# Antibody Fv replacements against a Catenovulum STAS domain

This site on the STAS domain-containing protein from Catenovulum poses a mixed chemical problem. Acidic side chains lie beside leucine and valine on a helical surface, while a neighbouring strand presents a tyrosine and polar backbone groups. A binder has to cover nonpolar surface while compensating the polar groups that it takes out of water.

Target sequence: MTQYTRYQLEKIANITKAEEILNDFRELKVLGQNVKLDASQVERIDTSVLQLIVSLKKSLKEQELELEIENANQVVTNAACICGLNKVLSIN

Starting Fv: VH: EVKLVESGGGLVQPGGSLRLACATSGFTGRISTTSWVRQPPGKALEWLGFILIVPGSDTTEYSASVKGRFTISRDNSQSSLYLQMNTLRAEDSATYYCARVQFLETQALAYWGQGTLVTVSA VL: DIVMTQSPSSLAVSAGEKVTMNCKSSQSLLDSRSGKNLLAWYQQKPGQSPKLLIYWASSRASGVPDRFTGSGSGTDFALTISSVQAEDLAVYYCKQSLNLTTFGGGTKLEIK

All structures here, and every verdict on whether a replacement strengthens, weakens or maintains binding, come from computation rather than measurement. Numbering is sequential along each chain and follows no antibody scheme. Each variant is made from and compared with the reference, meaning the best design so far.

In the starting model, heavy-chain R30 in CDR-H1 forms salt bridges with target E10, E20 and D24 and a hydrogen bond to target Y7. Heavy-chain I31 lies against target D24, E27 and L28. CDR-H2 follows the target strand from T5 to Q8, CDR-H3 meets target E27, V30 and L31, and CDR-L1 reaches target G32.

## 1. Heavy-chain P55L + light-chain R33K

Heavy-chain P55L + light-chain R33K is predicted to be very damaging. In the reference, the CDR-H2 proline rests on target Y7 and shares a backbone-to-backbone hydrogen bond with target Q8, while the CDR-L1 arginine touches target G32. The variant cannot be placed reliably, so its contacts are unknown. Leucine removes the ring that restrains the loop, and lysine keeps the charge but loses the guanidinium group; either could matter.

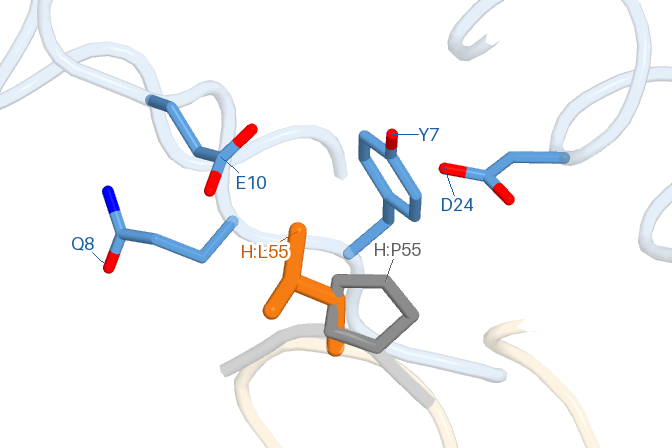
Heavy-chain P55L near target Y7, Q8, E10 and D24, with the old side chain gray, the new one orange and target residues blue. Throughout, dashed lines are the polar contacts of just the one model drawn; some don't hold up in repeat predictions, and the text doesn't count them.

## 2. Heavy-chain T33S

Heavy-chain T33S leaves predicted binding about the same, and the reference is kept. Neither threonine nor serine makes a lasting target contact from this CDR-H1 position, which fits the indifference to losing a methyl group.

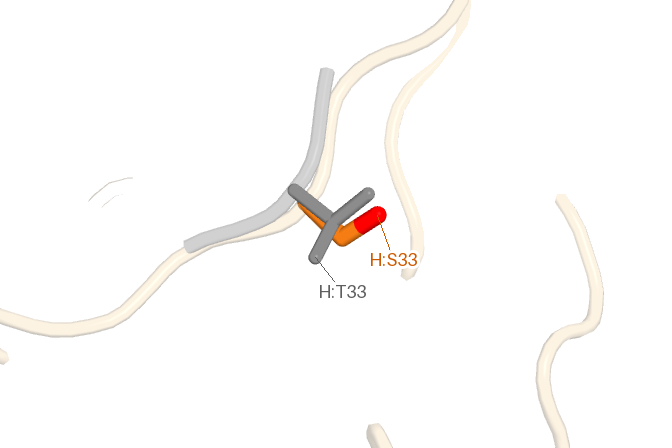
Heavy-chain T33S, with no target residue near enough to draw.

## 3. Heavy-chain L52Y + G56D

With heavy-chain L52Y + G56D, the modelled interaction gets much weaker. Both positions are in CDR-H2, where the leucine sits against target L31 and the glycine grazes target Q8. No dependable binding geometry emerges for the variant. Tyrosine may crowd the leucine pairing, or aspartate may disturb a turn that suits glycine, but the effects are not separated.

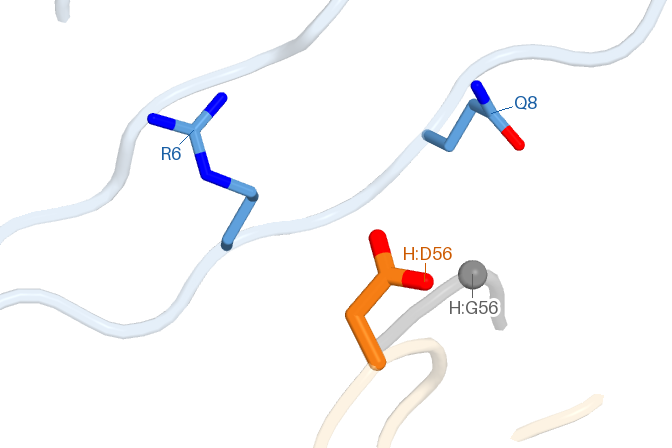
Heavy-chain G56D beside target R6 and Q8.

## 4. Light-chain R33D

Light-chain R33D is expected to hurt badly. The arginine lies against target G32, whereas the aspartate variant has no convincing docked arrangement. That modest contact hardly explains so large a loss. One possibility is that reversing the charge is unfavourable near a target surface rich in carboxylates.

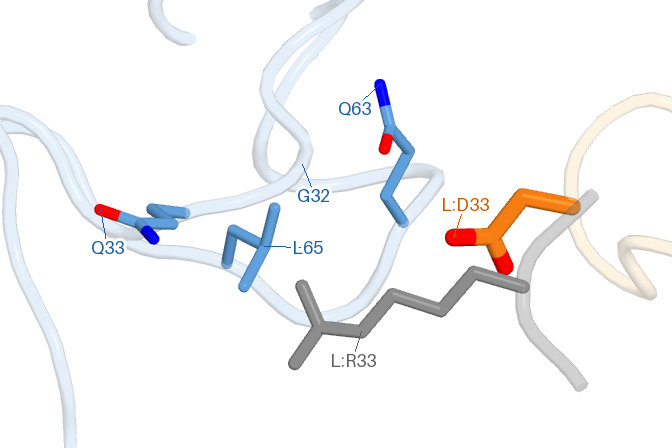
Light-chain R33D with target G32, Q33, Q63 and L65.

## 5. Heavy-chain P55Y

Heavy-chain P55Y greatly weakens the modelled interaction. Proline supplies packing against target Y7 and the backbone hydrogen bond to target Q8; with tyrosine, the complex is too uncertain to assign contacts. This single replacement shows that the position is sensitive in its own right. The compact proline ring probably shapes CDR-H2 so that its backbone can pair with the strand.

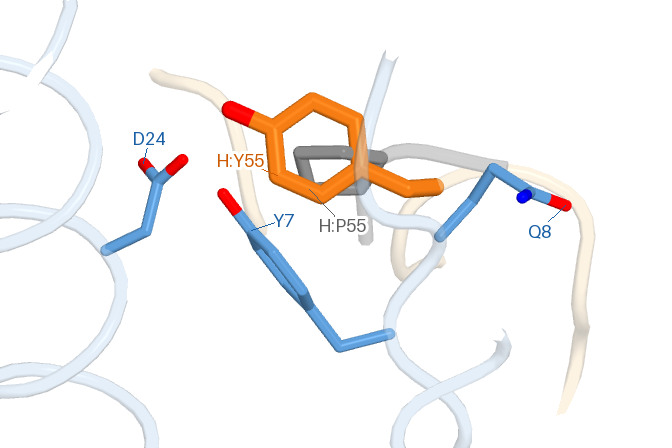
Heavy-chain P55Y near target Y7, Q8 and D24.

## 6. Heavy-chain P55H + G56Q

For heavy-chain P55H + G56Q, the prediction is a severe loss of binding. The original pair meets target Y7 and Q8, and the new pair yields no trustworthy placement. Proline restricts backbone angles, while glycine allows angles that other residues disfavour. Larger polar residues plausibly spoil that geometry, though their individual shares are unknown.

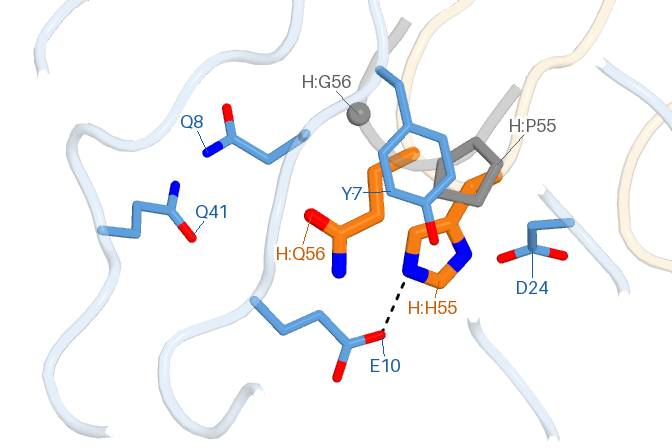
Heavy-chain P55H + G56Q with target Y7, Q8, E10, D24 and Q41.

## 7. Heavy-chain L104E + E105L

Heavy-chain L104E + E105L, a swap of CDR-H3 neighbours, is expected to hurt. Heavy-chain L104 covers target E27 and L31, but glutamate there only brushes target V30. Heavy-chain E105 leans on target V30, and its replacement finds no steady partner.

Elsewhere, heavy-chain F103 gains packing against target V30 and L31, and the backbone of heavy-chain I31 gains a hydrogen bond to target E27. These gains fall short. A likely cost is putting an acid where leucine covered a nonpolar patch beside a target glutamate, although neither replacement is tested alone.

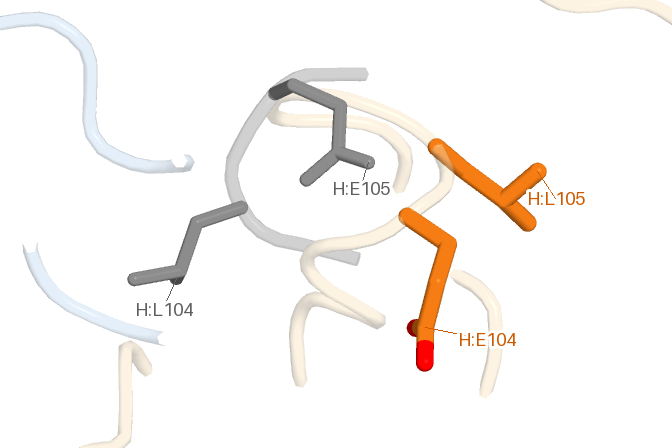
Heavy-chain L104E + E105L, with the old binder superimposed on the new pose and no target residue close enough to draw.

## 8. Heavy-chain E105N + light-chain S34R

Heavy-chain E105N + light-chain S34R is predicted to be advantageous, and both replacements enter the reference. Asparagine keeps the CDR-H3 contact with target V30 while removing a negative charge. In CDR-L1, serine has no stable partner, whereas arginine reaches the backbone of target V30 and hydrogen-bonds to it. The new bond or the more positive charge could suit this acidic target, but neither replacement can claim the gain alone.

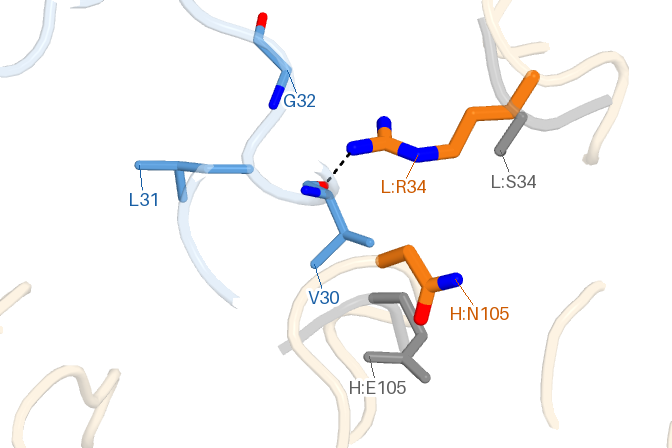
Heavy-chain E105N + light-chain S34R beside target V30, L31 and G32.

## 9. Heavy-chain P55T + N105E

After heavy-chain P55T + N105E, the modelled interaction is far weaker. The reference has proline against target Y7 and Q8 and asparagine against target V30; the variant has no reliable orientation. Since the starting design docks with glutamate at heavy-chain position 105, loss of the proline is the likelier cause.

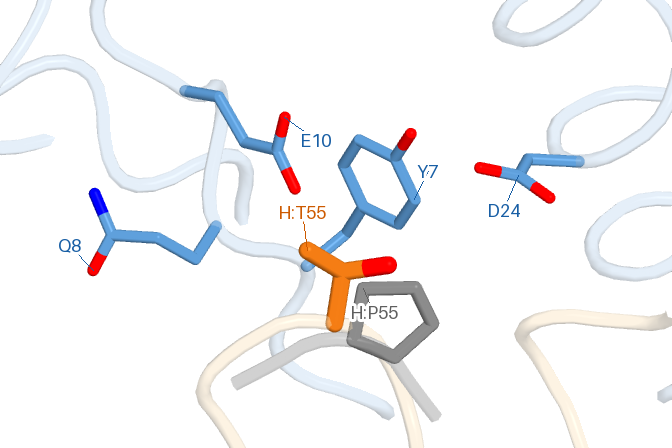
Heavy-chain P55T near target Y7, Q8, E10 and D24.

## 10. Heavy-chain P55Y

Heavy-chain P55Y, now made on the updated reference, is again predicted to be highly damaging. The proline's fit against target Y7 and its backbone bond to target Q8 give way to an unresolved complex. The replacements adopted in CDR-H3 and CDR-L1 evidently cannot offset this change in CDR-H2.

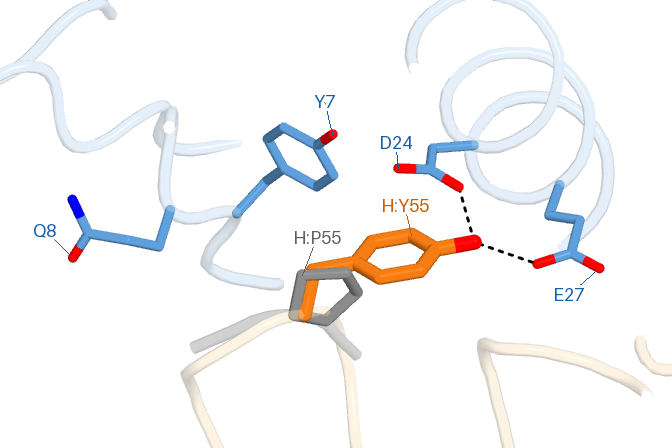
Heavy-chain P55Y with target Y7, Q8, D24 and E27.

## 11. Heavy-chain L52F + G56L

Heavy-chain L52F + G56L is expected to hurt severely. Leucine's contact with target L31 and glycine's light touch on target Q8 cannot be followed into the variant, whose placement is uncertain. As in variant 3, an aromatic ring arrives together with a side chain at the glycine position. Both new residues are nonpolar this time, suggesting a problem of bulk or loop shape.

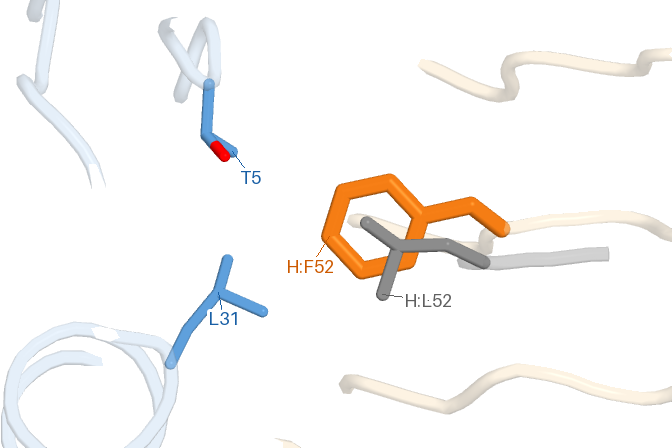
Heavy-chain L52F beside target T5 and L31.

## 12. Heavy-chain S57Y

With heavy-chain S57Y, the modelled interaction gets stronger, and this variant becomes the reference. The CDR-H2 serine touches target R6 and hydrogen-bonds to its backbone. Tyrosine gives up that bond but spreads across target R6, Y7, Q8 and D38, forming a hydrogen bond to D38. A broad ring with a hydroxyl at its tip appears well suited to covering the strand and reaching the acid beyond it.

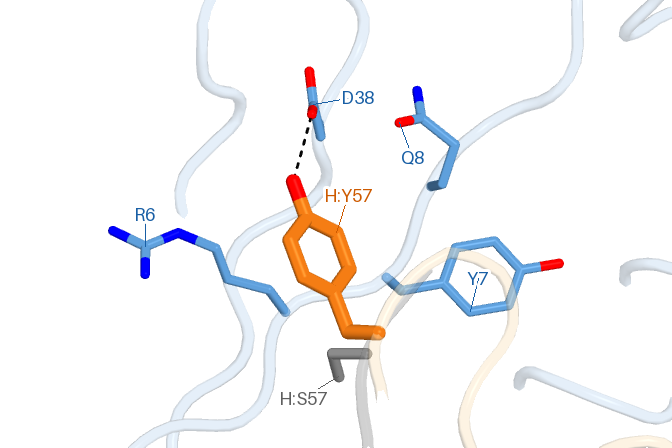
Heavy-chain S57Y with target R6, Y7, Q8 and D38.

## 13. Heavy-chain N105E + Q107L

Heavy-chain N105E + Q107L is predicted to be tolerated without a clear gain, so it is not carried forward. Glutamate rests on target V30 as asparagine does. Further along CDR-H3, glutamine skims target L31, and leucine has no persistent contact. Heavy-chain R30 also loses its packing and salt bridge with target E20. That bridge may be dispensable, or opposing effects may cancel.

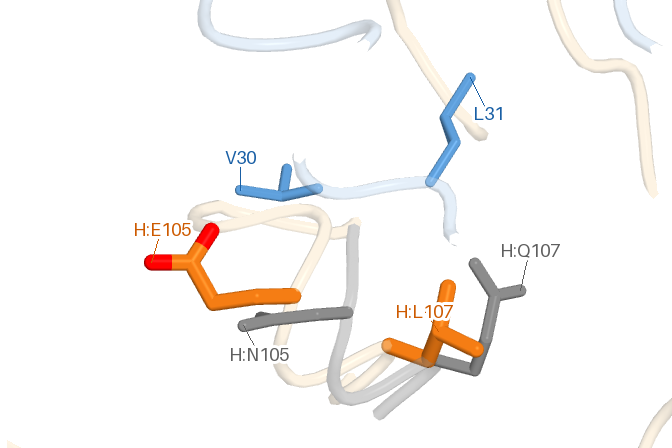
Heavy-chain N105E + Q107L near target V30 and L31.

## 14. Heavy-chain N105F + light-chain R34S

Heavy-chain N105F + light-chain R34S sharply lowers predicted binding. Phenylalanine retains the contact with target V30, serine loses the arginine's hydrogen bond to that residue's backbone, and light-chain R33 picks up packing against target G32. These small shifts do not readily explain the size of the loss. A bulky ring may fit poorly where polar residues sat, but this pair cannot distinguish that from losing the arginine.

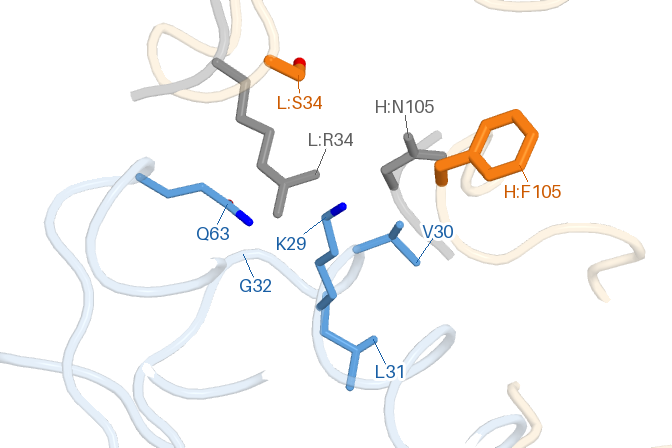
Heavy-chain N105F + light-chain R34S with target K29, V30, L31, G32 and Q63.

## 15. Heavy-chain T33I + A108S

Heavy-chain T33I + A108S is expected to help, and both replacements join the reference. In CDR-H1, threonine has no regular target contact, while isoleucine just reaches target L31. In CDR-H3, neither alanine nor serine steadily engages the target. The contacts explain little; extra nonpolar surface or better support for the loops could contribute.

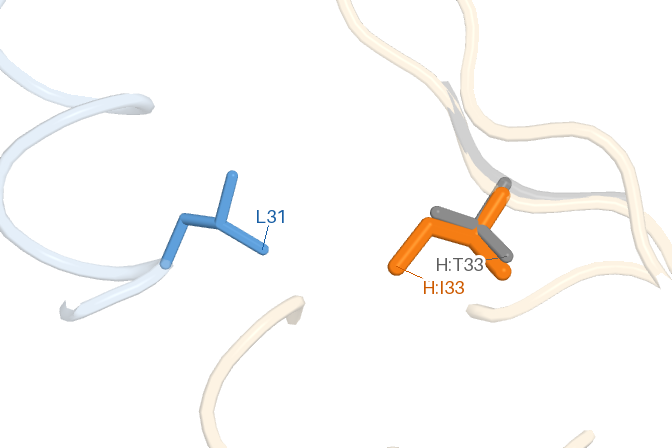
Heavy-chain T33I beside target L31.

## 16. Heavy-chain R30W + Y57D

With heavy-chain R30W + Y57D, the modelled interaction becomes much weaker. Tryptophan loses the arginine's salt bridges to target E10, E20 and D24 and its hydrogen bond to target Y7, offering only a backbone hydrogen bond to target D24. Aspartate retreats from the tyrosine's broad footprint to target R6, touching it and bonding to its backbone.

The binder also shifts. Heavy-chain T28 now meets target E19 and E20, and heavy-chain I31 meets target Y7, while heavy-chain L52 leaves target L31 and light-chain R33 leaves target L65. Lost charge pairing and reduced strand coverage are both plausible causes.

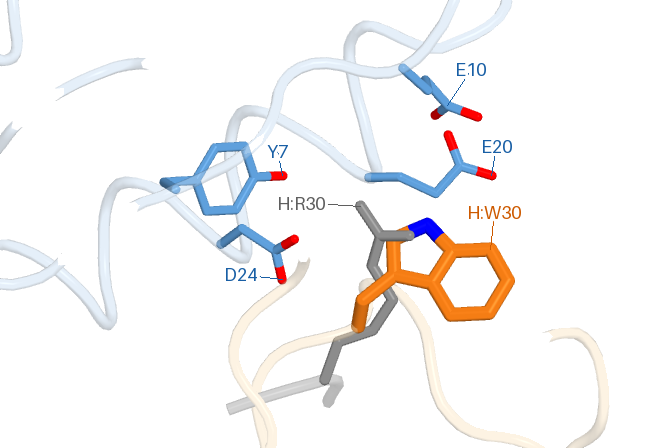
Heavy-chain R30W with target Y7, E10, E20 and D24.

## 17. Light-chain R34S

Light-chain R34S is predicted to be tolerated, with little net change, and the reference keeps arginine. Its hydrogen bonds to the backbone of target V30 and L31 disappear with serine. Meanwhile, heavy-chain R30 gains a backbone hydrogen bond to target E27, and heavy-chain I31 loses contact with target D24. The light-chain arginine thus seems dispensable here. That points toward phenylalanine, or the combination, as the trouble in variant 14, although the reference has since changed.

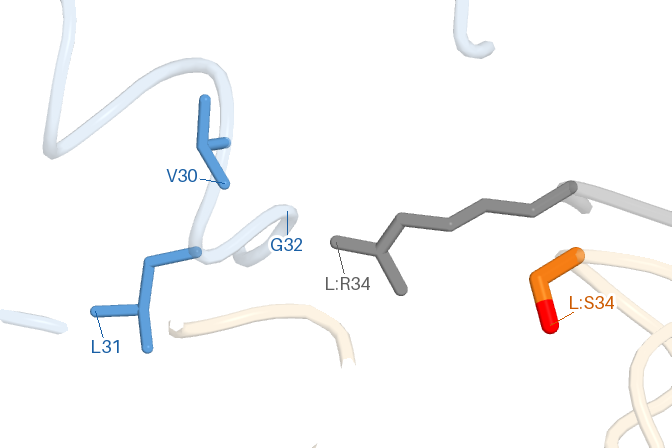
Light-chain R34S near target V30, L31 and G32.

## The final design

The best design is variant 15, which carries heavy-chain T33I + S57Y + E105N + A108S and light-chain S34R. Its predicted binding is far better than that of the starting Fv, and its interface is modelled with confidence.

Final Fv: VH: EVKLVESGGGLVQPGGSLRLACATSGFTGRISITSWVRQPPGKALEWLGFILIVPGYDTTEYSASVKGRFTISRDNSQSSLYLQMNTLRAEDSATYYCARVQFLNTQSLAYWGQGTLVTVSA VL: DIVMTQSPSSLAVSAGEKVTMNCKSSQSLLDSRRGKNLLAWYQQKPGQSPKLLIYWASSRASGVPDRFTGSGSGTDFALTISSVQAEDLAVYYCKQSLNLTTFGGGTKLEIK

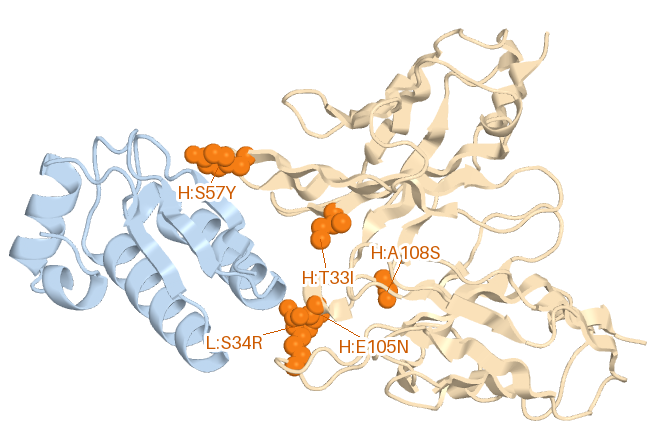
The whole final complex, with the target pale blue, the binder pale orange and side chains that differ from the start as orange spheres.

## What this target wants from a binder

The predictions favor arginine at heavy-chain position 30, facing the acidic cluster of target E10, E20 and D24. Along the target strand, they favor heavy-chain P55 against Y7 and Q8, and heavy-chain Y57 reaching target D38. That tyrosine is the only gain traced to a single replacement.

Aliphatic side chains complete the modelled core: heavy-chain L52 and L104 on target L31, heavy-chain I31 on the helix, and heavy-chain V54 on target T5 and Y7, though the last two are never varied. Light-chain R33 is best retained, while light-chain position 34 accepts arginine or serine. Heavy-chain position 105 accommodates asparagine or glutamate, and heavy-chain I33 and S108 are supported only as a pair.

The clearest predicted hazards are replacing heavy-chain P55 and putting aspartate at light-chain position 33. Paired replacements in the heavy chain also argue against aromatic rings at positions 30, 52 and 105, acids at 57 and 104, and giving up glycine at 56.